Substitutions in a nanobody against HupR1

The target is hydrogenase transcriptional regulatory protein HupR1 from Planctomycetia, possibly a single domain of it: MTSRILFVDDEGIVLKSLNRALSTTYDITTAYSAEEALGLLADQKFAVIVTDMRMPGGDGMWLIRKASEICSHCQFIVLTGNCDDATRENAMATGKVFAFLNKPCPIELLEEQIEKAIAARMEAYQV

The starting nanobody, numbered sequentially along its chain: QVQLQESGGGLVQAGGSLRLSCAASGRTFSIELMGWFRQAPGTEREFVAAIFWSSGSTYYADSVKGRFTISIDKAKNTVYLQMNSLKPEDTAVYYCAARLALGTGGGYDYWGQGTQVTVSS

Predicted structure:
């Protein structure tokens, strides 16, 4: 069974690179904005959402907050290149961010975190 | 392995104060972040406050800012939540939680058993 992963980033080059690296392992969907991602979540289910923090229109924390209302078991990973410490710490403090990763991120590390997030989601269902 | 033990809950009148404590024991050297969460009957557990162990940086839910203060005593591996100007809507079971620096895997890694806080009107 192939897990469905949503990648959200306003940079198309980043999305193309991630899709190329991981599409043989996962069923990948991409979105260029938080609003596009929410539209996809309205009618599709994803195991893990990997989002950039800074995006036009709505940032990664806005997306996580809204998506959590729709998908209570979705796991969120932040993958971002430039984010001040206060913003990162606030995101981590809430407990809604599974992992906070910096760009550039080795593909092996990202895949490891995705696998751990999938495993955490399955344990929540089996309680 | 880390164990968390909350204390300090109880019954208090609206406008009153309580201080919660959470003592961490076991392999505590890797704790990166400690937090408080709460859950009222029929609701989901919600974030209250957190403190980063090394930096001392603190974060609060909007509903408690200005009324609650989180602090740590590193020598005792204990986190505190000072709750002032309590309101009936603060009534909940309060949970202490800890995230390890090397505990890569979602949110907070360890949770206490909870302590009841009841605020009467």

All structures and binding effects here are computed predictions, not experimental measurements.

1. Problem: In the binder, F52 of CDR2 packs against target E89, and T104 of CDR3 hydrogen-bonds to target K116. Are F52Y and T104V together predicted to help, hinder or neither? Solution: They help, and this mutant becomes the template for further substitutions. Y52 keeps the packing and adds a hydrogen bond to the E89 backbone, while V104 has no steady contact. Binder R99 gains a bond to the target M92 backbone, though binder A50 and S57 lose contacts. Neither substitution can take sole credit.

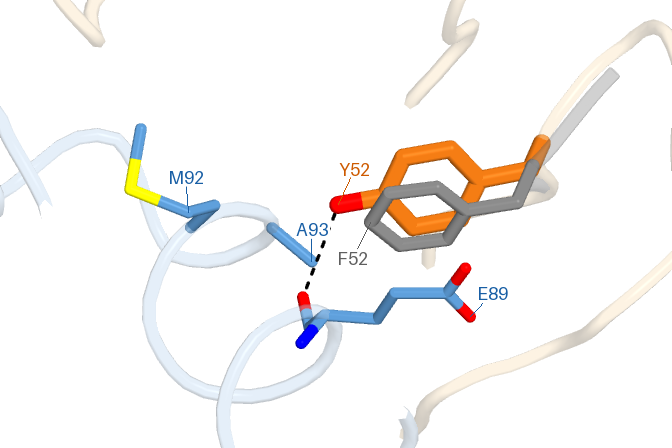
F52Y near target E89, M92 and A93, with the old side chain gray, the new one orange and target residues blue. The close-ups each come from a single predicted structure, whose polar contacts are dashed; only those that persist from model to model count as bonds in the text.

2. Problem: Binder Y52 bonds to target E89, and G106 in CDR3 pairs backbone to backbone with target F98. Is the prediction for Y52K with G106R better, worse or a tie? Solution: Worse. The binder adopts a different pose, with K52 forming a salt bridge to target D10, and R106 another to D59 while touching M61. These charge pairs apparently do not repay the loss of the original fit.

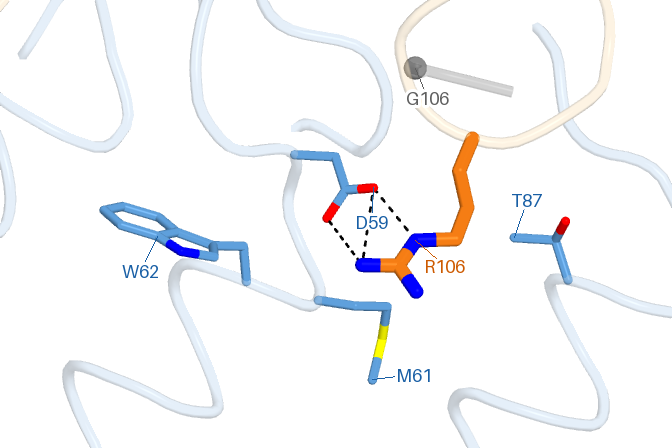
G106R near target D59 and M61, with the old binder laid onto the new pose.

3. Problem: Binder Y52 and G106 hold target E89 and F98, S57 grazes E89, and Y108 bonds to the target A93 backbone while packing on A93 and G95. Is the computed effect of Y52R, S57N, G106Y and Y108W on affinity positive, negative or null? Solution: Strongly negative. No reliable pose emerges. The larger side chains may crowd the interface, but four substitutions leave the cause open.

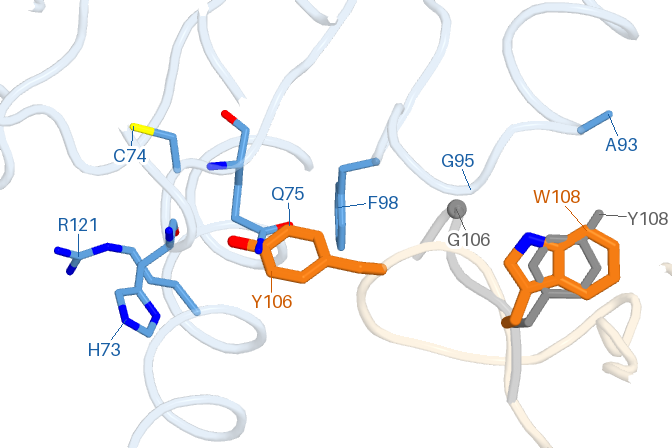
G106Y and Y108W near target A93, G95 and F98, laid onto the earlier pose.

4. Problem: Binder G106 pairs with the backbone of target F98. With G106S alone, does the modelled binder hold on any differently? Solution: Yes, less well. S106 bonds to the target V97 backbone and packs on F98, but the original pairing disappears. Having no side chain probably lets glycine bring the two backbones together.

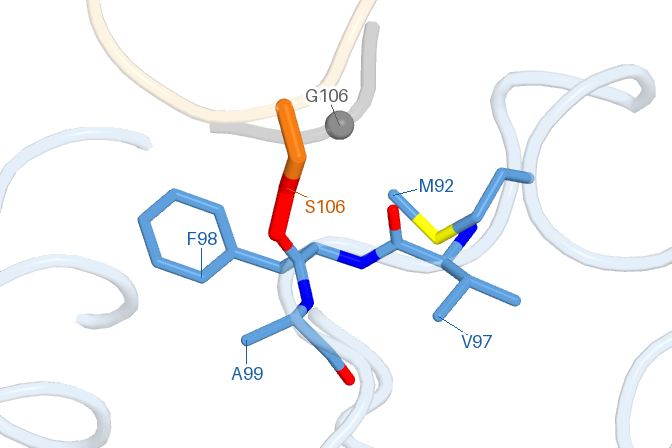
G106S beside target V97 and F98.

5. Problem: Binder L33 in CDR1 brushes target M92 and A93, Y52 bonds to E89, and L100 and V104 lack steady contacts. Would L33T, Y52F, L100S and V104I tighten or loosen the predicted grip? Solution: Neither, really, so the template stays. F52 loses the hydrogen bond but packs on target E89, M92 and A93, while the other three make no lasting contact. Binder S55 and S57 gain bonds to E89, perhaps compensating for the missing hydroxyl.

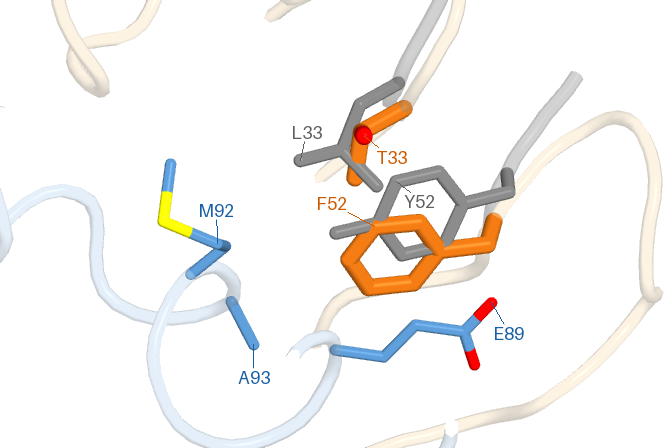
Y52F and L33T near target E89, M92 and A93.

6. Problem: Binder Y59 in CDR2 hydrogen-bonds to target E89 and lies against E89, N90 and A93. What is the predicted verdict on Y59N: help, hindrance or neither? Solution: A major hindrance. The model cannot place the binder with confidence. Asparagine can hydrogen-bond too, but probably lacks the reach and flat surface that tyrosine offers this target helix.

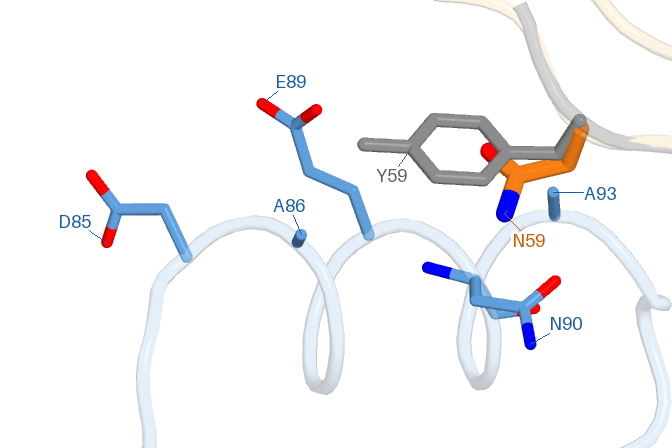
Y59N near target E89, N90 and A93, laid onto the earlier pose.

7. Problem: Binder Y59 rests on that helix, while L33 skims target M92 and A93, and G107 skims G95. Should we expect L33Y, Y59N and G107A to come out better, worse or tied? Solution: Far worse, with no dependable pose. Y59N does as much alone, so we learn only that its companions do not rescue it.

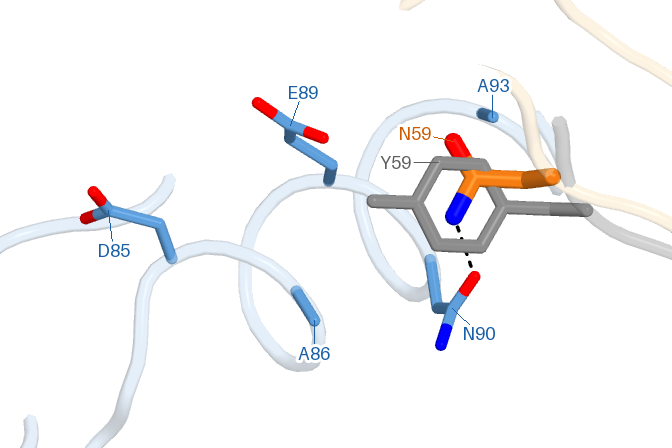
Y59N near target A86, E89, N90 and A93.

8. Problem: Binder L33, G105 and G107 make only glancing contact, with target M92 and A93, F98, and G95 respectively. Do L33I, G105Y and G107L have a positive, negative or null effect on predicted affinity? Solution: Positive, giving a new template. I33 packs on target A93 and L107 on F98. Y105 covers target F98, A99, Q113 and K116, hydrogen-bonding to the last two. Binder V104 and G106 gain backbone bonds to target F100 and V97. The added side chains plausibly seat CDR3 along the target's strand, though their shares cannot be separated.

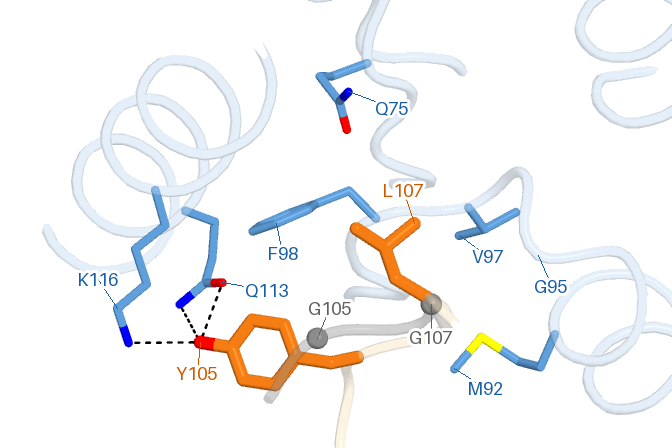
G105Y and G107L near target F98, Q113 and K116, with the old binder laid onto the new pose.

9. Problem: Binder A101 and L102 have no steady contacts, V104 pairs with target F100 and touches L101, and Y105 bonds to Q113 and K116. Do A101R, L102S, V104I and Y105R change the modelled hold? Solution: Yes, it improves, and all four enter the template. I104 keeps valine's contacts and also reaches target Q113. R105 retains only packing on F98, and R101 and S102 form no lasting contact. The contacts do not readily explain the gain.

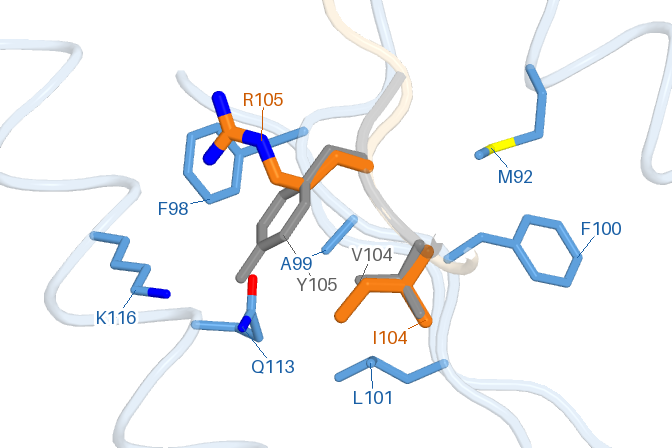
V104I and Y105R near target F98, F100, L101 and Q113.

10. Problem: Binder R99 packs on target M92 and bonds to its backbone, I104 pairs with F100, and R105 lies on F98. Are R99K, I104V and R105G expected to tighten or loosen the grip? Solution: Loosen it. K99 loses M92, V104 trades its backbone pairing for packing on F98, and G105 hardly reaches F98. Binder G106 also loses its bond to target V97, suggesting that CDR3 slips when these side chains shrink.

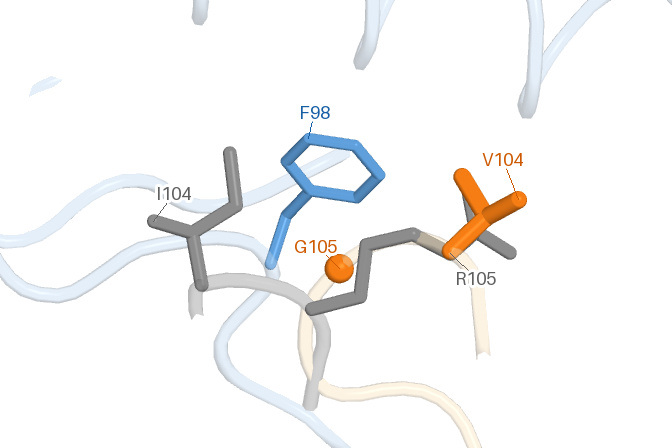
I104V and R105G near target F98, with the old binder laid onto the new pose.

11. Problem: Binder Y52 bonds to target E89, S57 grazes it, R99 holds M92, and R105 touches F98. Are Y52S, S57I, R99K and R105D a predicted help, a hindrance or neither? Solution: A severe hindrance. No convincing pose remains. CDR2 and CDR3 may both be weakened, but no single substitution can be blamed.

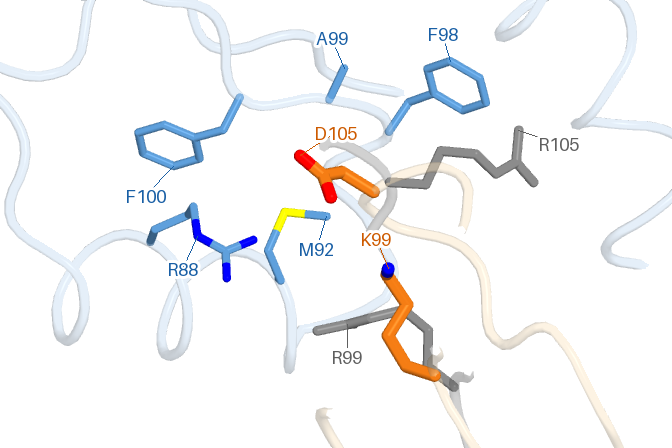
R105D and R99K near target M92 and F98.

12. Problem: Binder Y52 sits on target E89, and R105 on F98. Does Y52L with R105G rate better, worse or level in the prediction? Solution: Much worse, and the pose is uncertain. Mutant 10 keeps a pose despite R105G, so suspicion falls on losing the ring at 52, though that change is not isolated.

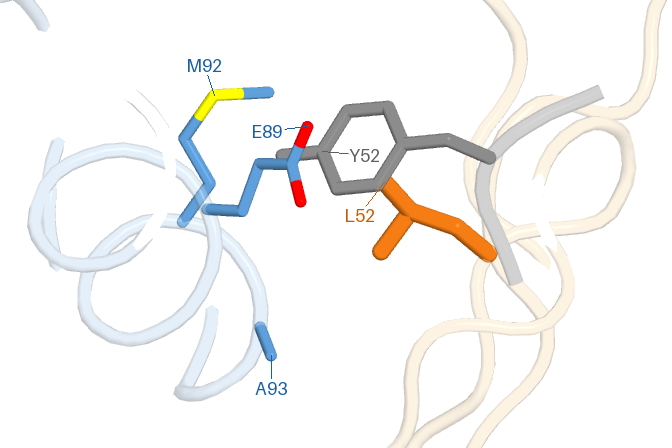
Y52L near target E89, M92 and A93.

13. Problem: Binder I33 packs on target A93. Is the computed effect of I33M on affinity positive, negative or null? Solution: Sharply negative. M33 still touches A93, but binder Y52 and G106 lose their bonds to the backbones of target E89 and F98. Binder R105 gains a bond to target Q113 yet sits near the like charge of K116. The longer methionine may nudge both loops out of place.

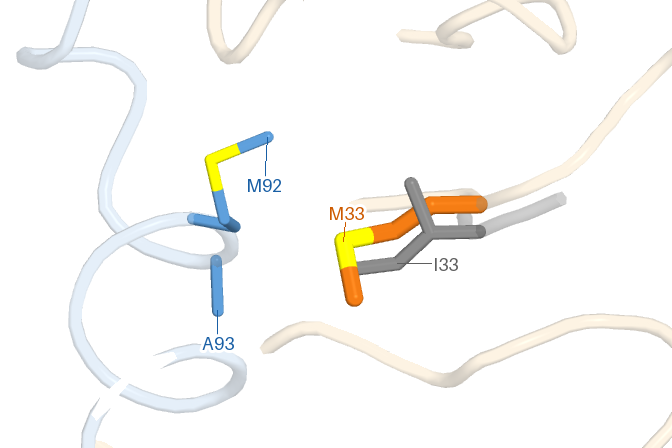
I33M beside target M92 and A93.

14. Problem: Binder R105 packs only on target F98. With R105Y, is the binder predicted to hold on differently? Solution: Yes, more firmly, and this becomes the template. Y105 packs on target F98, A99 and Q113 and hydrogen-bonds to Q113 and K116. A neutral ring with a hydroxyl seems to suit this lysine-bordered patch better than a positive charge. Mutant 9 therefore probably improves despite its Y105R.

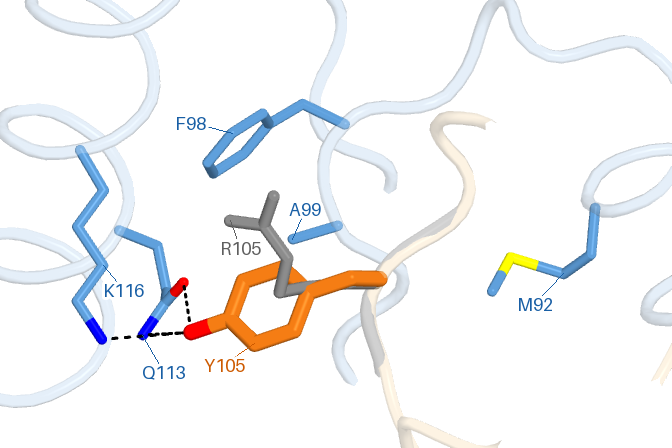
R105Y near target F98, A99, Q113 and K116.

15. Problem: Binder Y52 bonds to target E89, and the backbone of G103 to target R88. Would Y52H with G103E tighten or loosen the modelled grip? Solution: Loosen it greatly, leaving no trustworthy pose. Histidine may be too small and polar, or the loop may need glycine's flexibility.

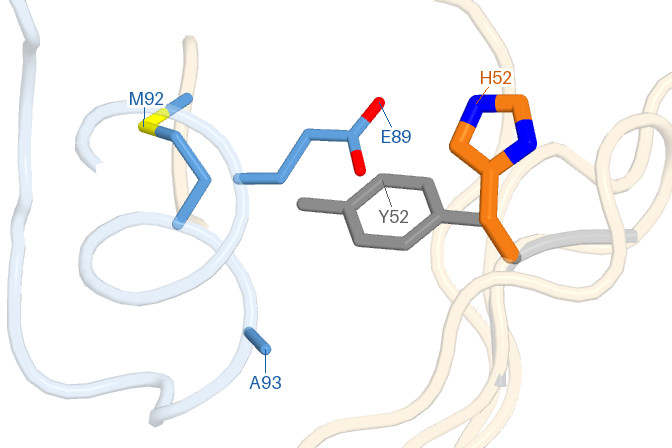
Y52H near target E89, M92 and A93, laid onto the earlier pose.

16. Problem: Binder Y105 spans target F98, A99, Q113 and K116, and Y108 bonds to the A93 backbone. Should Y105R with Y108M help, hinder or neither, by prediction? Solution: It hinders badly, and no pose is assured. Y105R alone restores the previous template, which does dock, so Y108M probably causes the extra damage by removing both ring and hydroxyl.

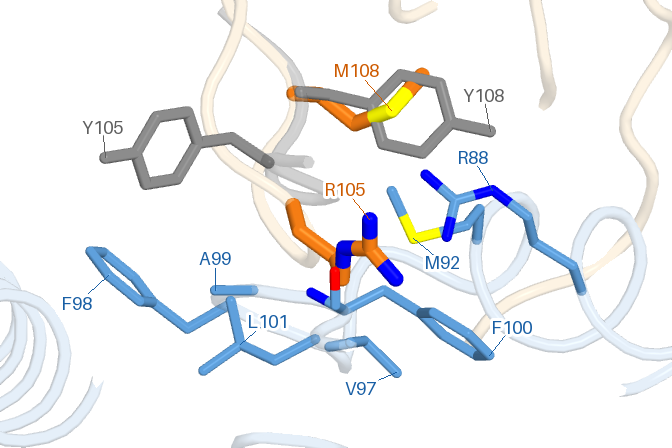
Y105R and Y108M near target M92, V97 and F98, laid onto the earlier pose.

17. Problem: Binder Y59 bonds to target E89, L107 packs on F98, and Y108 bonds to A93. Is the prediction for Y59W, L107N and Y108I better, worse or a tie? Solution: Far worse, without a credible pose. Two hydrogen-bonding tyrosines and a hydrophobic contact change at once, and any of them could matter.

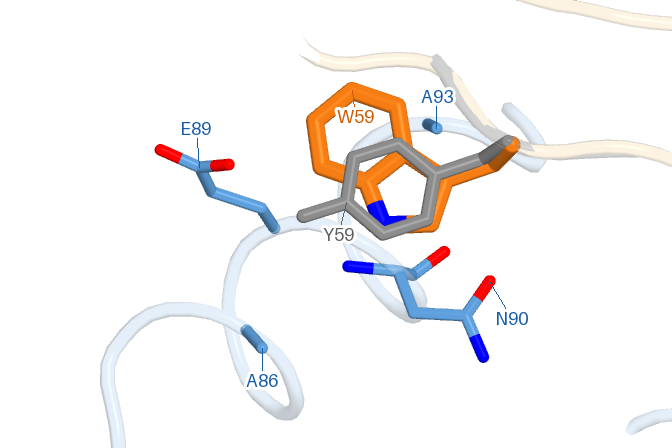
Y59W near target E89, N90 and A93, laid onto the earlier pose.

The best design is mutant 14, predicted to bind far better than the start. It carries L33I, F52Y, A101R, L102S, T104I, G105Y and G107L: QVQLQESGGGLVQAGGSLRLSCAASGRTFSIEIMGWFRQAPGTEREFVAAIYWSSGSTYYADSVKGRFTISIDKAKNTVYLQMNSLKPEDTAVYYCAARLRSGIYGLYDYWGQGTQVTVSS

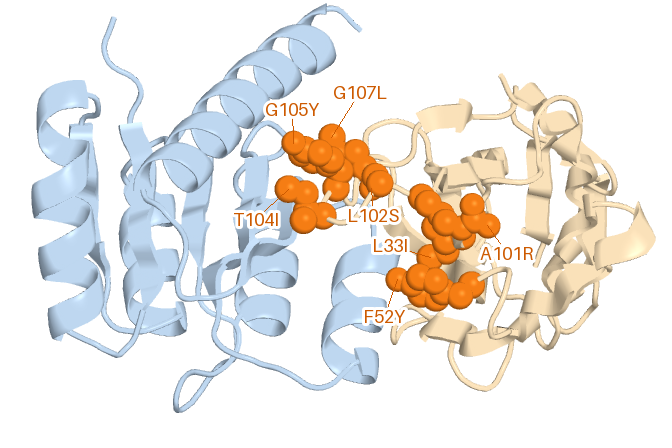
The final complex, with the target pale blue, the binder pale orange and side chains differing from the start as orange spheres.

Against the target helix around E89 to T94, the predictions favor aromatic rings and hydrogen bonds: binder Y59 and Y108, and tyrosine at 52, where phenylalanine ties in one combination. Binder R99 holds target M92, compact I33 fits against A93, and framework F37 and F47 cover T94.

Along target V97 to F100, they favor backbone pairing through binder 104 and 106, with a branched hydrophobic residue at 104 and glycine at 106. Leucine at 107 packs on target F98, and tyrosine at 105 reaches Q113 and K116.

The clearest things to avoid, by these predictions, are asparagine at binder 59, methionine at 33, serine at 106 and arginine in place of Y105. Replacing R99, G103 or Y108, or putting anything but tyrosine or phenylalanine at 52, also looks risky, although that evidence comes only from combined substitutions.